# Antibody Fv design against a Borreliella garinii DUF276 protein

The target was a DUF276 domain-containing protein from Borreliella garinii, possibly just one domain of it.

Target sequence: MKKTYKFSLGKKKYAYLKAIYKTEAKDAIYKEIDTQIRDIYNKILTEKYIEMGTSLRYQDFLAPVSIIRGIKELRIGTCIKSDDTKKITELSESEFTFNKDENTKENEIIIFDTKKRLLINRE

Starting Fv, numbered sequentially along each chain: VH: EVQLVESGPGLVKPSETLSLTCTVSRFPSGFDFWTWIRQPPGKGLEWIGGIFLSGFTEYSSWAKSRVTISVDTSKNQFSLKLSSVTAADTAVYYCARLKIPGIGGPRSLDLWGQGTLVTVSS VL: DIQMTQSPSSLSASVGDRVTITCQSIKSSSKIFVGWYQQKPGKAPKLLIYENNILHSGVPSRFSGSGSGTDFTLTISSLQPEDFATYYCAGQDSLSVVTTFGQGTKVEIK

Here is the predicted structure of the unmutated complex.
């Protein structure tokens, strides 16, 4: 008998992600860099961040993005919300933490959407 | 001074899984990428894939369907599993470090293990 | 994956000769970076040149690398007896760590 998988059903938390980078290389192709960063995020999130209670470790993104030649500085921004009602462009920078881990409780699952809730900016 | 040593069975039966471990004297801080490369007897070098300490992997196109690379930082080890082996997988297997000194910086395969021969035979 | 075509497959030369080995990549939309490796029989490969033209620490100055775009060259300005070995290029594009080795060039001393 299936008693319950309802133990608050895992509280859903919604991640808003930023990757902010600098480059001094004149031959950098920004569109290709942004695409590659997004692909790296997707791979990490689909391979490592699938279980309840998994904390968001900013270092998980920092090292693989180093694959891209010519990036000089990289900031990994995170903002965790209890709902997904806001677009990422509606959030102020002060709502993000940068280069810090986001701890999750054992009953929490973080929901990612790299199409809607990942912003990649060049400074 | 970082050193790398490959270990594992030297003989694997066809259709089974080849399993190797590279023991590293220490994992340095940074962005280094820990790599497997092989060389069939009398032939050239063939890049397989590698792993960052975060667990992020990259593989050559041929390796994606059969290869799994993993890392255990508590044991200073990273590992190679190659499934469904055939005689064509007979090779000397090397582990190597791709040194990446900083984000977006230059890189080099500057440290190699001595290699271990794996023979696939009945 | 990019592809690297290395030539020649083998060559014979005398001590003191200038030796040139080439690699070509299949053109990609991204810049290509090449390393050069030396391998003696029964030994692991040894790094000579990385990032196209940077000499690795401890490597004799008679070794040099050049090239950009799709064409890359390793030059040994005055071949020594200890340079008898097989040489490999290895390429990556600027957006990836996926690496491709050339087929190798065996350098034999006459």
């Amino acid at each position: 008998m299936k008693k319950t998988y309802k133990f608050s059903l895992g509280k859903k938390k919604y991640a808003y992600l930023k990757a902010i980078y600098k480059t001094e290389a004149k031959d950098a192709i920004y569109k290709e860099i942004d695409t590659q960063i997004r692909d790296i995020y997707n791979k990490i999130l689909t391979e490592k961040y699938i279980e309840m209670g998994t904390s968001l470790r900013y270092q998980d993104f920092l090292a693989p993005v180093s694959i891209i030649r010519g990036i000089k500085e990289l900031r990994i921004g995170t903002c965790i919300k209890s709902d997904d009602t806001k677009k990422i462009t509606e959030l102020s920078e002060s709502e993000f933490t940068f280069n810090k881990d986001e701890n999750t409780k054992e009953n929490e699952i973080i929901i990612f959407d790299t199409k809607k809730r990942l912003l990649i900016n060049r400074e | 001074e970082v050193q790398l040593v490959e270990s594992g069975p030297g003989l694997v039966k066809p259709s089974e899984t080849l399993s190797l471990t590279c023991t590293v004297s220490r994992f340095p801080s940074g962005f280094d990428f820990w790599t497997w490369i092989r060389q069939p007897p009398g032939k050239g070098l063939e890049w397989i894939g590698g792993i960052f300490l975060s667990g992020f992997t990259e593989y050559s196109s041929w390796a994606k369907s059969r290869v799994t690379i993993s890392v255990d930082t508590s044991k200073n080890q990273f590992s190679l599993k190659l499934s469904s082996v055939t005689a064509a997988d007979t090779a000397v297997y090397y582990c190597a470090r791709l040194k990446i000194p900083g984000i977006g910086g230059p890189r080099s395969l500057d440290l190699w293990g001595q290699g271990t021969l794996v023979t696939v035979s009945s | 994956d990019i592809q690297m075509t290395q030539s020649p497959s083998s060559l014979s030369a005398s001590v003191g000769d200038r030796v040139t080995i080439t690699c070509q990549s299949i053109k990609s939309s991204s810049k290509i970076f090449v390393g050069w490796y030396q391998q003696k029989p029964g030994k692991a490969p040894k790094l000579l040149i990385y990032e196209n033209n940077i000499l690795h620490s401890g490597v004799p100055s008679r070794f040099s690398g050049s090239g950009s775009g799709t064409d890359f060259t390793l030059t040994i300005s005055s071949l020594q007896p200890e340079d008898f070995a097989t040489y490999y290029c290895a390429g990556q594009d600027s957006l990836s760590v996926v690496t491709t080795f050339g087929q190798g060039t065996k350098v034999e001393i006459k």

Every structure and binding outcome here was computed, and nothing was measured.

## Heavy-chain Phe56Asp and light-chain Leu95Arg

Heavy-chain Phe56, in CDR-H2, rested on the target's Ile40, Lys43, Ile44 and Pro64, while light-chain Leu95, in CDR-L3, met its Glu32 and Gln36. With Phe56Asp and Leu95Arg together, the predicted result was a large loss of binding, and the starting design remained the current lead. No reliable pose emerged. Burying aspartate in a mostly nonpolar patch was plausibly costly, but either swap could have been responsible.

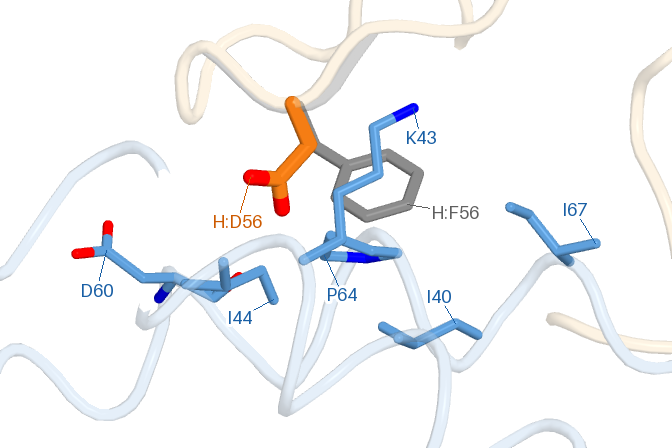
Heavy-chain Phe56Asp overlaid on the earlier pose near Ile40, Lys43, Ile44 and Pro64, with the old side chain gray, the new one orange and target residues blue. Throughout, dashed lines are the polar contacts of just the one model drawn; the text counts only contacts that most of the models share.

## Light-chain Ser96Gln

Light-chain Ser96 only grazed the target's Ile67. Following Ser96Gln, the Fv was predicted to bind far more weakly, and the swap was dropped. The complex could not be modelled with confidence, and so faint an original contact did not explain why.

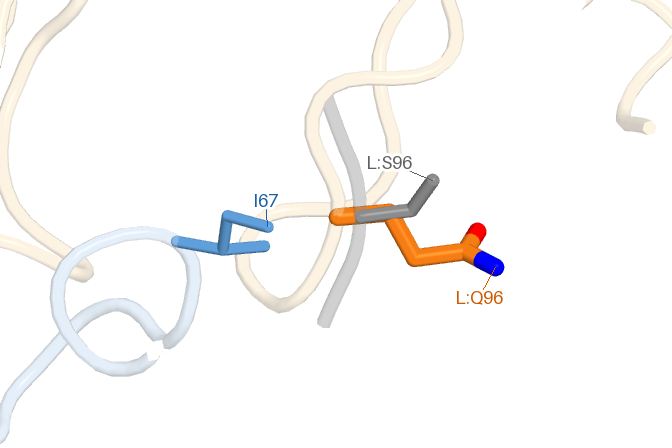
Light-chain Ser96Gln overlaid on the earlier pose beside target Ile67.

## Heavy-chain Gly104Asp

Heavy-chain Gly104, in CDR-H3, formed backbone-to-backbone hydrogen bonds with the target's Ser66 and Gly70. The Gly104Asp mutant showed greatly diminished predicted binding and was discarded. Its placement was uncertain, but such a close backbone approach may have left little room for a side chain.

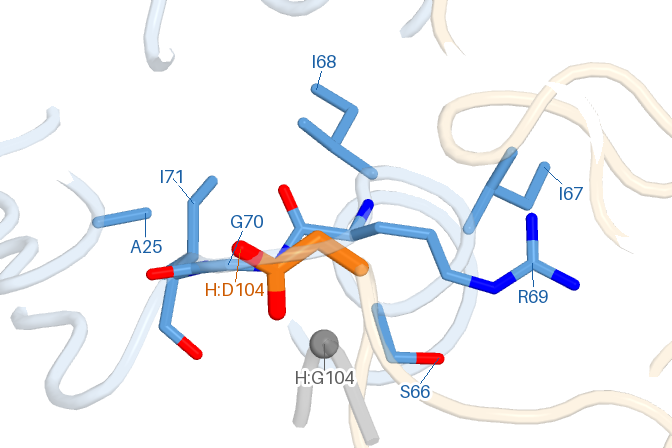
Heavy-chain Gly104Asp overlaid on the earlier pose near target Ser66, Gly70 and Ile71.

## Heavy-chain Gly104Leu and light-chain Ser94Ala

This step paired Gly104Leu, at that same backbone contact, with Ser94Ala in the light chain, where serine lay against the target's Arg69 and bonded to its backbone. The modelled hold loosened, so neither was kept. Leu104 touched the target's Gly70, Ile71 and Lys72 but lost glycine's hydrogen bonds; Ala94 retained its bond without the packing. Disrupted backbone pairing was a plausible cause, though neither swap was isolated.

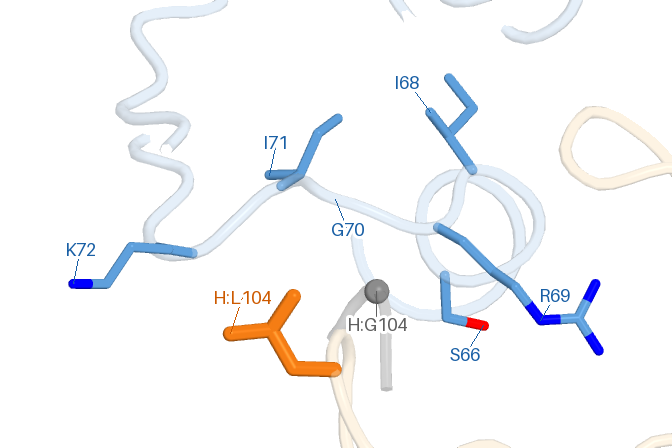
Heavy-chain Gly104Leu beside target Gly70, Ile71 and Lys72.

## Heavy-chain Phe56Leu and light-chain Ser94Gly

Phe56Leu replaced the heavy-chain ring on the target's Ile40 and Ile44 patch, and Ser94Gly removed the light-chain side chain against its Arg69. The predicted result was essentially no change in binding, and the current lead stood. Leu56 lost the target's Ile40 but still covered Lys43, Ile44 and Pro64, while Gly94 preserved the backbone bond. Nonpolar cover and backbone pairing apparently sufficed, perhaps helped by a new bond from heavy-chain Gly105 to the target's Arg69.

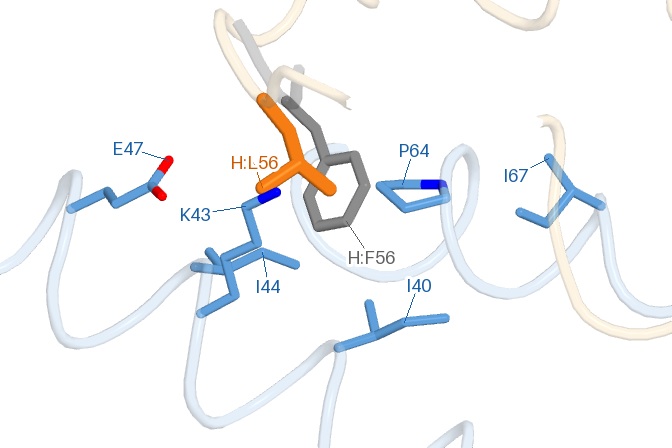
Heavy-chain Phe56Leu among target Ile40, Lys43, Ile44 and Pro64.

## Heavy-chain Ser54Phe

Heavy-chain Ser54, in CDR-H2, made a backbone hydrogen bond to the target's Lys48. Following Ser54Phe, expected binding was about as strong as before, and serine stayed. The ring settled on the target's Ala63 and Pro64, but the bond disappeared, heavy-chain Phe52 lost those same partners, and heavy-chain Phe31 lost the target's Leu62. The added bulk seemed merely to displace existing contacts.

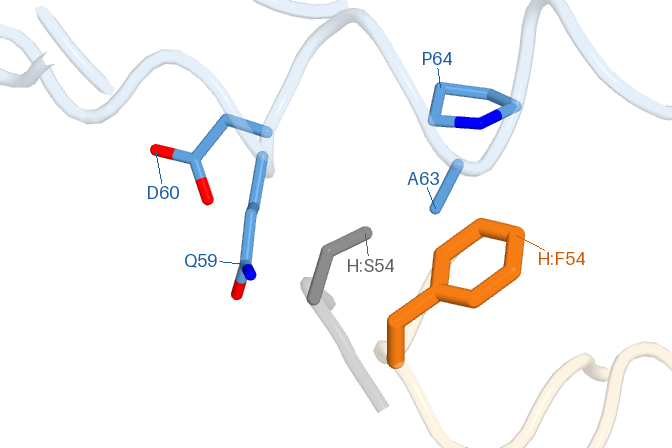
Heavy-chain Ser54Phe beside target Ala63 and Pro64.

## Heavy-chain Arg107Tyr and light-chain Asp93Glu

Heavy-chain Arg107, in CDR-H3, bonded to the backbone of the target's Ser66 and Ile67 and lay against its Arg69 despite their like charges. Light-chain Asp93 hardly reached Arg69. The Arg107Tyr and Asp93Glu mutant had diminished predicted binding and was set aside. The Fv docked differently, with Tyr107 on the target's Ile29 and Glu93 forming a salt bridge with its Lys26. Losing arginine's bonds may have released the original pose, though both swaps could have contributed.

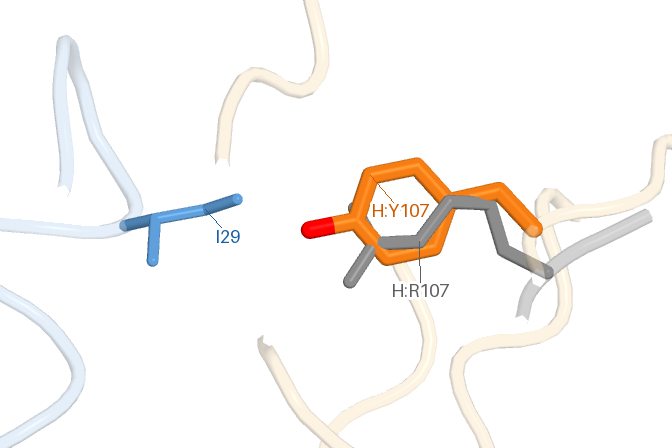
Heavy-chain Arg107Tyr near target Ile29, with the old binder overlaid on the new pose.

## Light-chain Ser30Tyr

Light-chain Ser30, in CDR-L1, barely reached the target's Glu32. Ser30Tyr tightened the modelled hold, and this variant became the current lead. Tyrosine packed against Glu32, while heavy-chain Arg107 gained packing on the target's Ile67. The ring probably bridged a gap that serine was too short to fill.

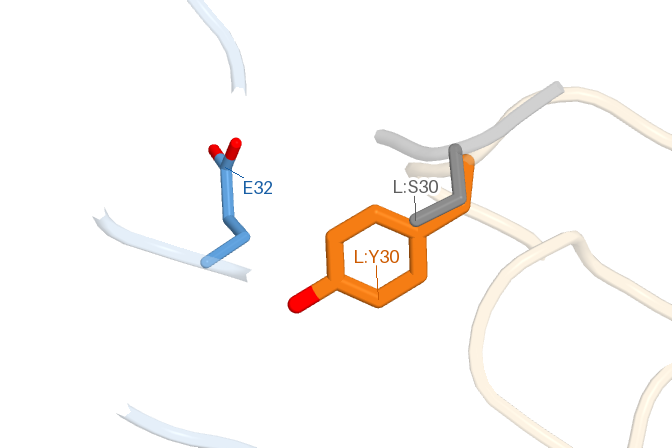
Light-chain Ser30Tyr beside target Glu32.

## Heavy-chain Arg107Gln

In the current lead, heavy-chain Arg107 bonded to the target's Ile67 backbone and leaned on Ile67 and Arg69. With Arg107Gln, the predicted result was a severe loss of binding, so arginine stayed. No dependable pose was found. Arginine's reach and hydrogen-bond donors evidently mattered more than any repulsion from Arg69, a reading that also fitted the tyrosine variant.

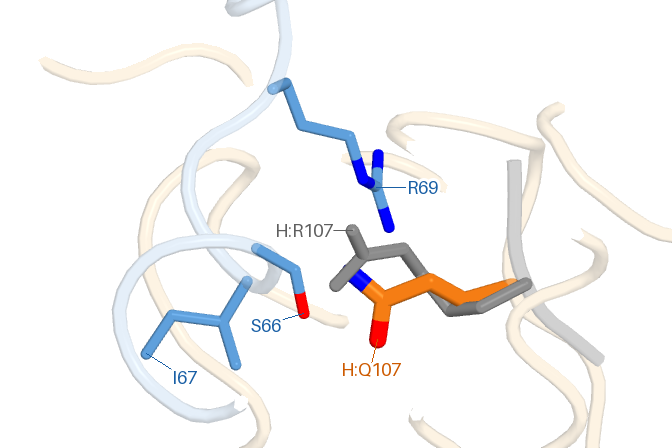
Heavy-chain Arg107Gln overlaid on the earlier pose near target Ser66, Ile67 and Arg69.

## Heavy-chain Glu58Asp

Heavy-chain Glu58, in CDR-H2, formed a salt bridge with the target's Lys43. Following Glu58Asp, the Fv was predicted to bind about as strongly, and the swap was not adopted. The shorter acid scarcely reached Lys43, suggesting that the bridge contributed little.

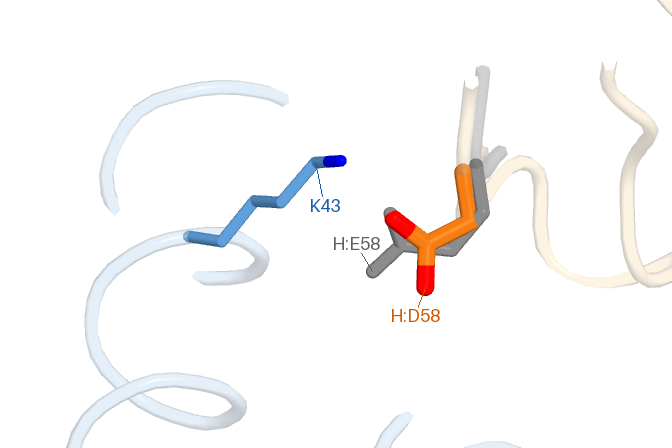
Heavy-chain Glu58Asp beside target Lys43.

## Heavy-chain Gly30Met

Heavy-chain Gly30, in CDR-H1, had no consistent contact with the target. The Gly30Met mutant showed enhanced predicted binding and became the current lead. Methionine only brushed the target's Gln59 and Ala63. Elsewhere, heavy-chain Ile103 gained the target's Lys72, and heavy-chain Gly104 exchanged its backbone bond to Ser66 for one to Ile71. The benefit may have been indirect, since methionine's own contacts hardly explained it.

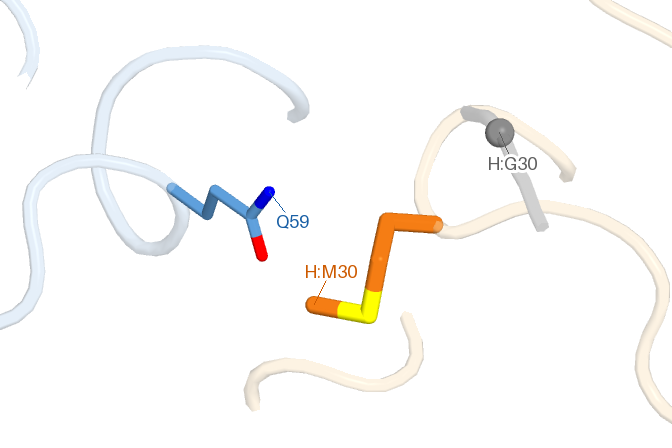
Heavy-chain Gly30Met near target Gln59, with the old binder overlaid on the new pose.

## Heavy-chain Glu58Leu

Glu58Leu removed the heavy-chain charge that paired with the target's Lys43. The modelled hold was neither appreciably tighter nor looser, and glutamate remained. Leucine just skimmed the target's Ile67, and heavy-chain Ile103 lost its Lys72 contact. Again the salt bridge looked dispensable, perhaps because water competed for both charges.

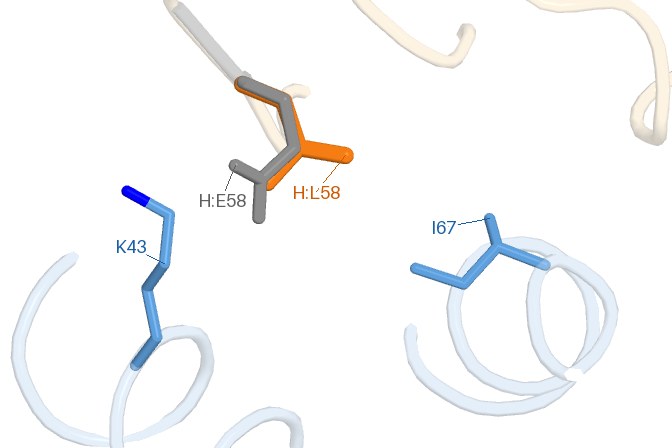
Heavy-chain Glu58Leu near target Lys43 and Ile67.

## Light-chain Gln92Glu

Light-chain Gln92, in CDR-L3, hydrogen-bonded to the target's Arg69. With Gln92Glu, the predicted result was no real change in binding, leaving the current lead in place. A salt bridge to Arg69 formed, but heavy-chain Ile103 and Arg107 lost contacts with the target's Lys72 and Ser66, respectively. Light-chain Glu51 already paired with Arg69, so another acid may have added little.

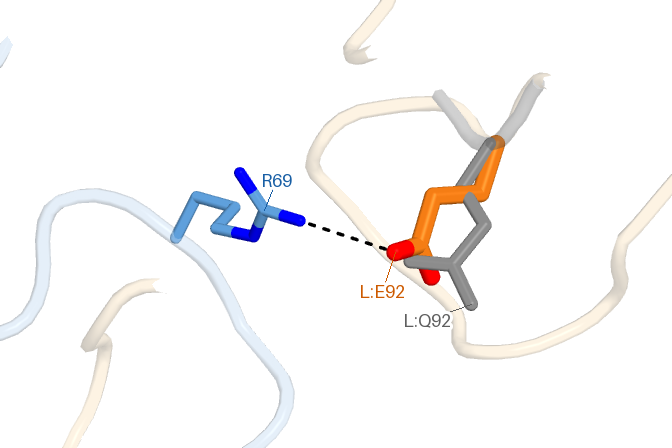
Light-chain Gln92Glu beside target Arg69.

## Heavy-chain Ser54Val and Ile103Tyr

Heavy-chain Ser54 now touched the target's Asp60 as well as bonding to its Lys48. Heavy-chain Ile103, in CDR-H3, lay on the target's Leu62, Ser66, Ile71, Lys72 and Leu74. Following Ser54Val and Ile103Tyr, the Fv was predicted to bind more strongly, and both were carried forward.

Val54 added packing on the target's Pro64 and, unlike phenylalanine, preserved the Lys48 bond. Tyr103 reached the target's Val65 and replaced packing on Leu62 with a hydrogen bond to its backbone. A compact nonpolar group and a hydroxyl-tipped ring each appeared to suit their sites, but the credit could not be divided.

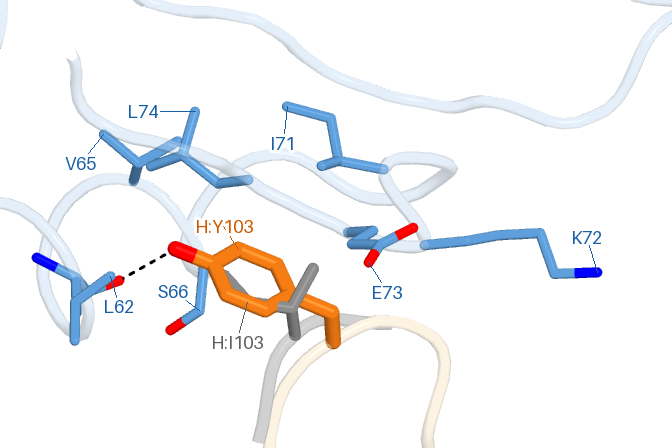
Heavy-chain Ile103Tyr among target Leu62, Val65, Ser66, Ile71, Lys72 and Leu74.

## Light-chain Ser96Phe

Light-chain Ser96 still made only glancing contact with the target's Ile67. The Ser96Phe mutant roughly preserved predicted binding and was not taken up. The ring lay on the target's Gln36, and heavy-chain Glu58 regained its bridge to Lys43. Size alone therefore seemed unlikely to explain the glutamine result, although the surrounding design had since changed.

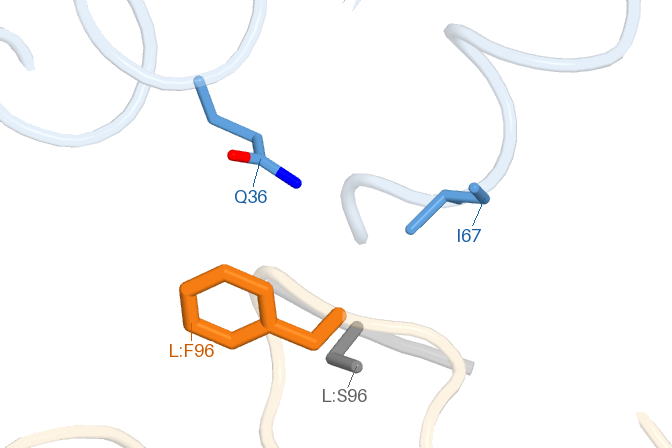
Light-chain Ser96Phe near target Gln36 and Ile67.

## Light-chain Phe33Leu

Light-chain Phe33, in CDR-L1, pressed against the target's Arg69. Phe33Leu left the modelled hold about the same, and phenylalanine was retained. Leucine still packed on Arg69, as light-chain Glu51 now did, while light-chain Gln92 lost its hydrogen bond and Ser94 its packing there. An aromatic ring appeared unnecessary.

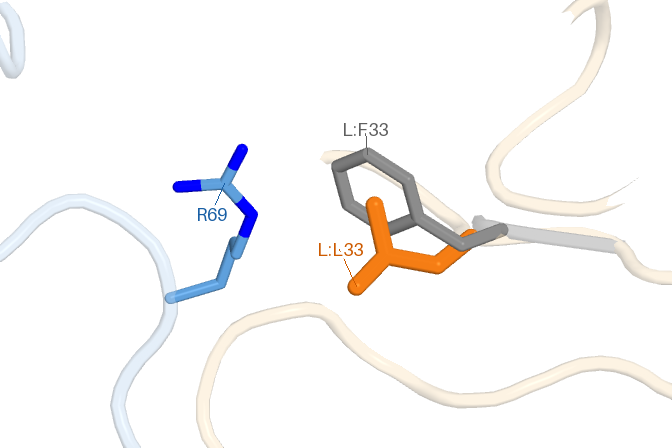
Light-chain Phe33Leu beside target Arg69.

## The resulting design

The best design combined light-chain Ser30Tyr with heavy-chain Gly30Met, Ser54Val and Ile103Tyr. Its predicted binding was far better than the starting design's, with a confidently modelled interface in which Met30 packed on the target's Gln59.

Final sequence: VH: EVQLVESGPGLVKPSETLSLTCTVSRFPSMFDFWTWIRQPPGKGLEWIGGIFLVGFTEYSSWAKSRVTISVDTSKNQFSLKLSSVTAADTAVYYCARLKIPGYGGPRSLDLWGQGTLVTVSS VL: DIQMTQSPSSLSASVGDRVTITCQSIKSSYKIFVGWYQQKPGKAPKLLIYENNILHSGVPSRFSGSGSGTDFTLTISSLQPEDFATYYCAGQDSLSVVTTFGQGTKVEIK

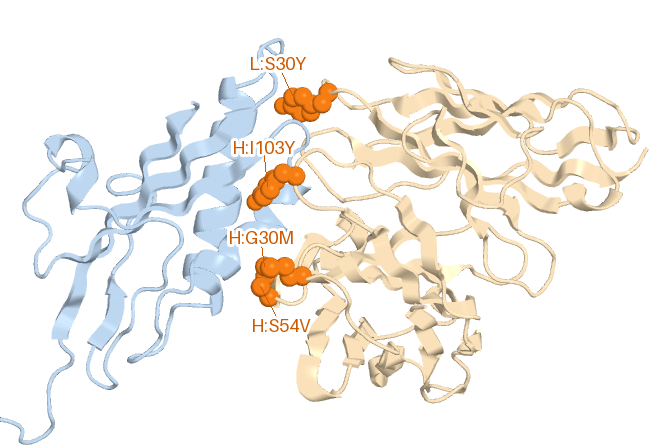
The whole final complex, with the target pale blue, the binder pale orange and side chains differing from the start as orange spheres.

## What this target wants from a binder

The predictions favored nonpolar cover over the target's Ile40, Ile44 and Leu62 to Ile67, supplied by heavy-chain Phe31, Phe52 and Phe56, with leucine apparently acceptable at 56. In CDR-H3 they favored glycine at 104 for backbone pairing and arginine at 107 for bonds to the target's backbone. The target's Arg69 was held by light-chain Glu51, Gln92, the backbone of Ser94 and a nonpolar side chain at 33.

Predicted gains came from tyrosine at light-chain 30, methionine at heavy-chain 30, and heavy-chain Val54 together with Tyr103. The charge at heavy-chain 58 and an extra acid at light-chain 92 mattered little, and a ring at heavy-chain 54 only traded contacts. The models argued against replacing heavy-chain Gly104 or Arg107, placing glutamine at light-chain 96, or introducing charges at heavy-chain 56 and light-chain 95 together.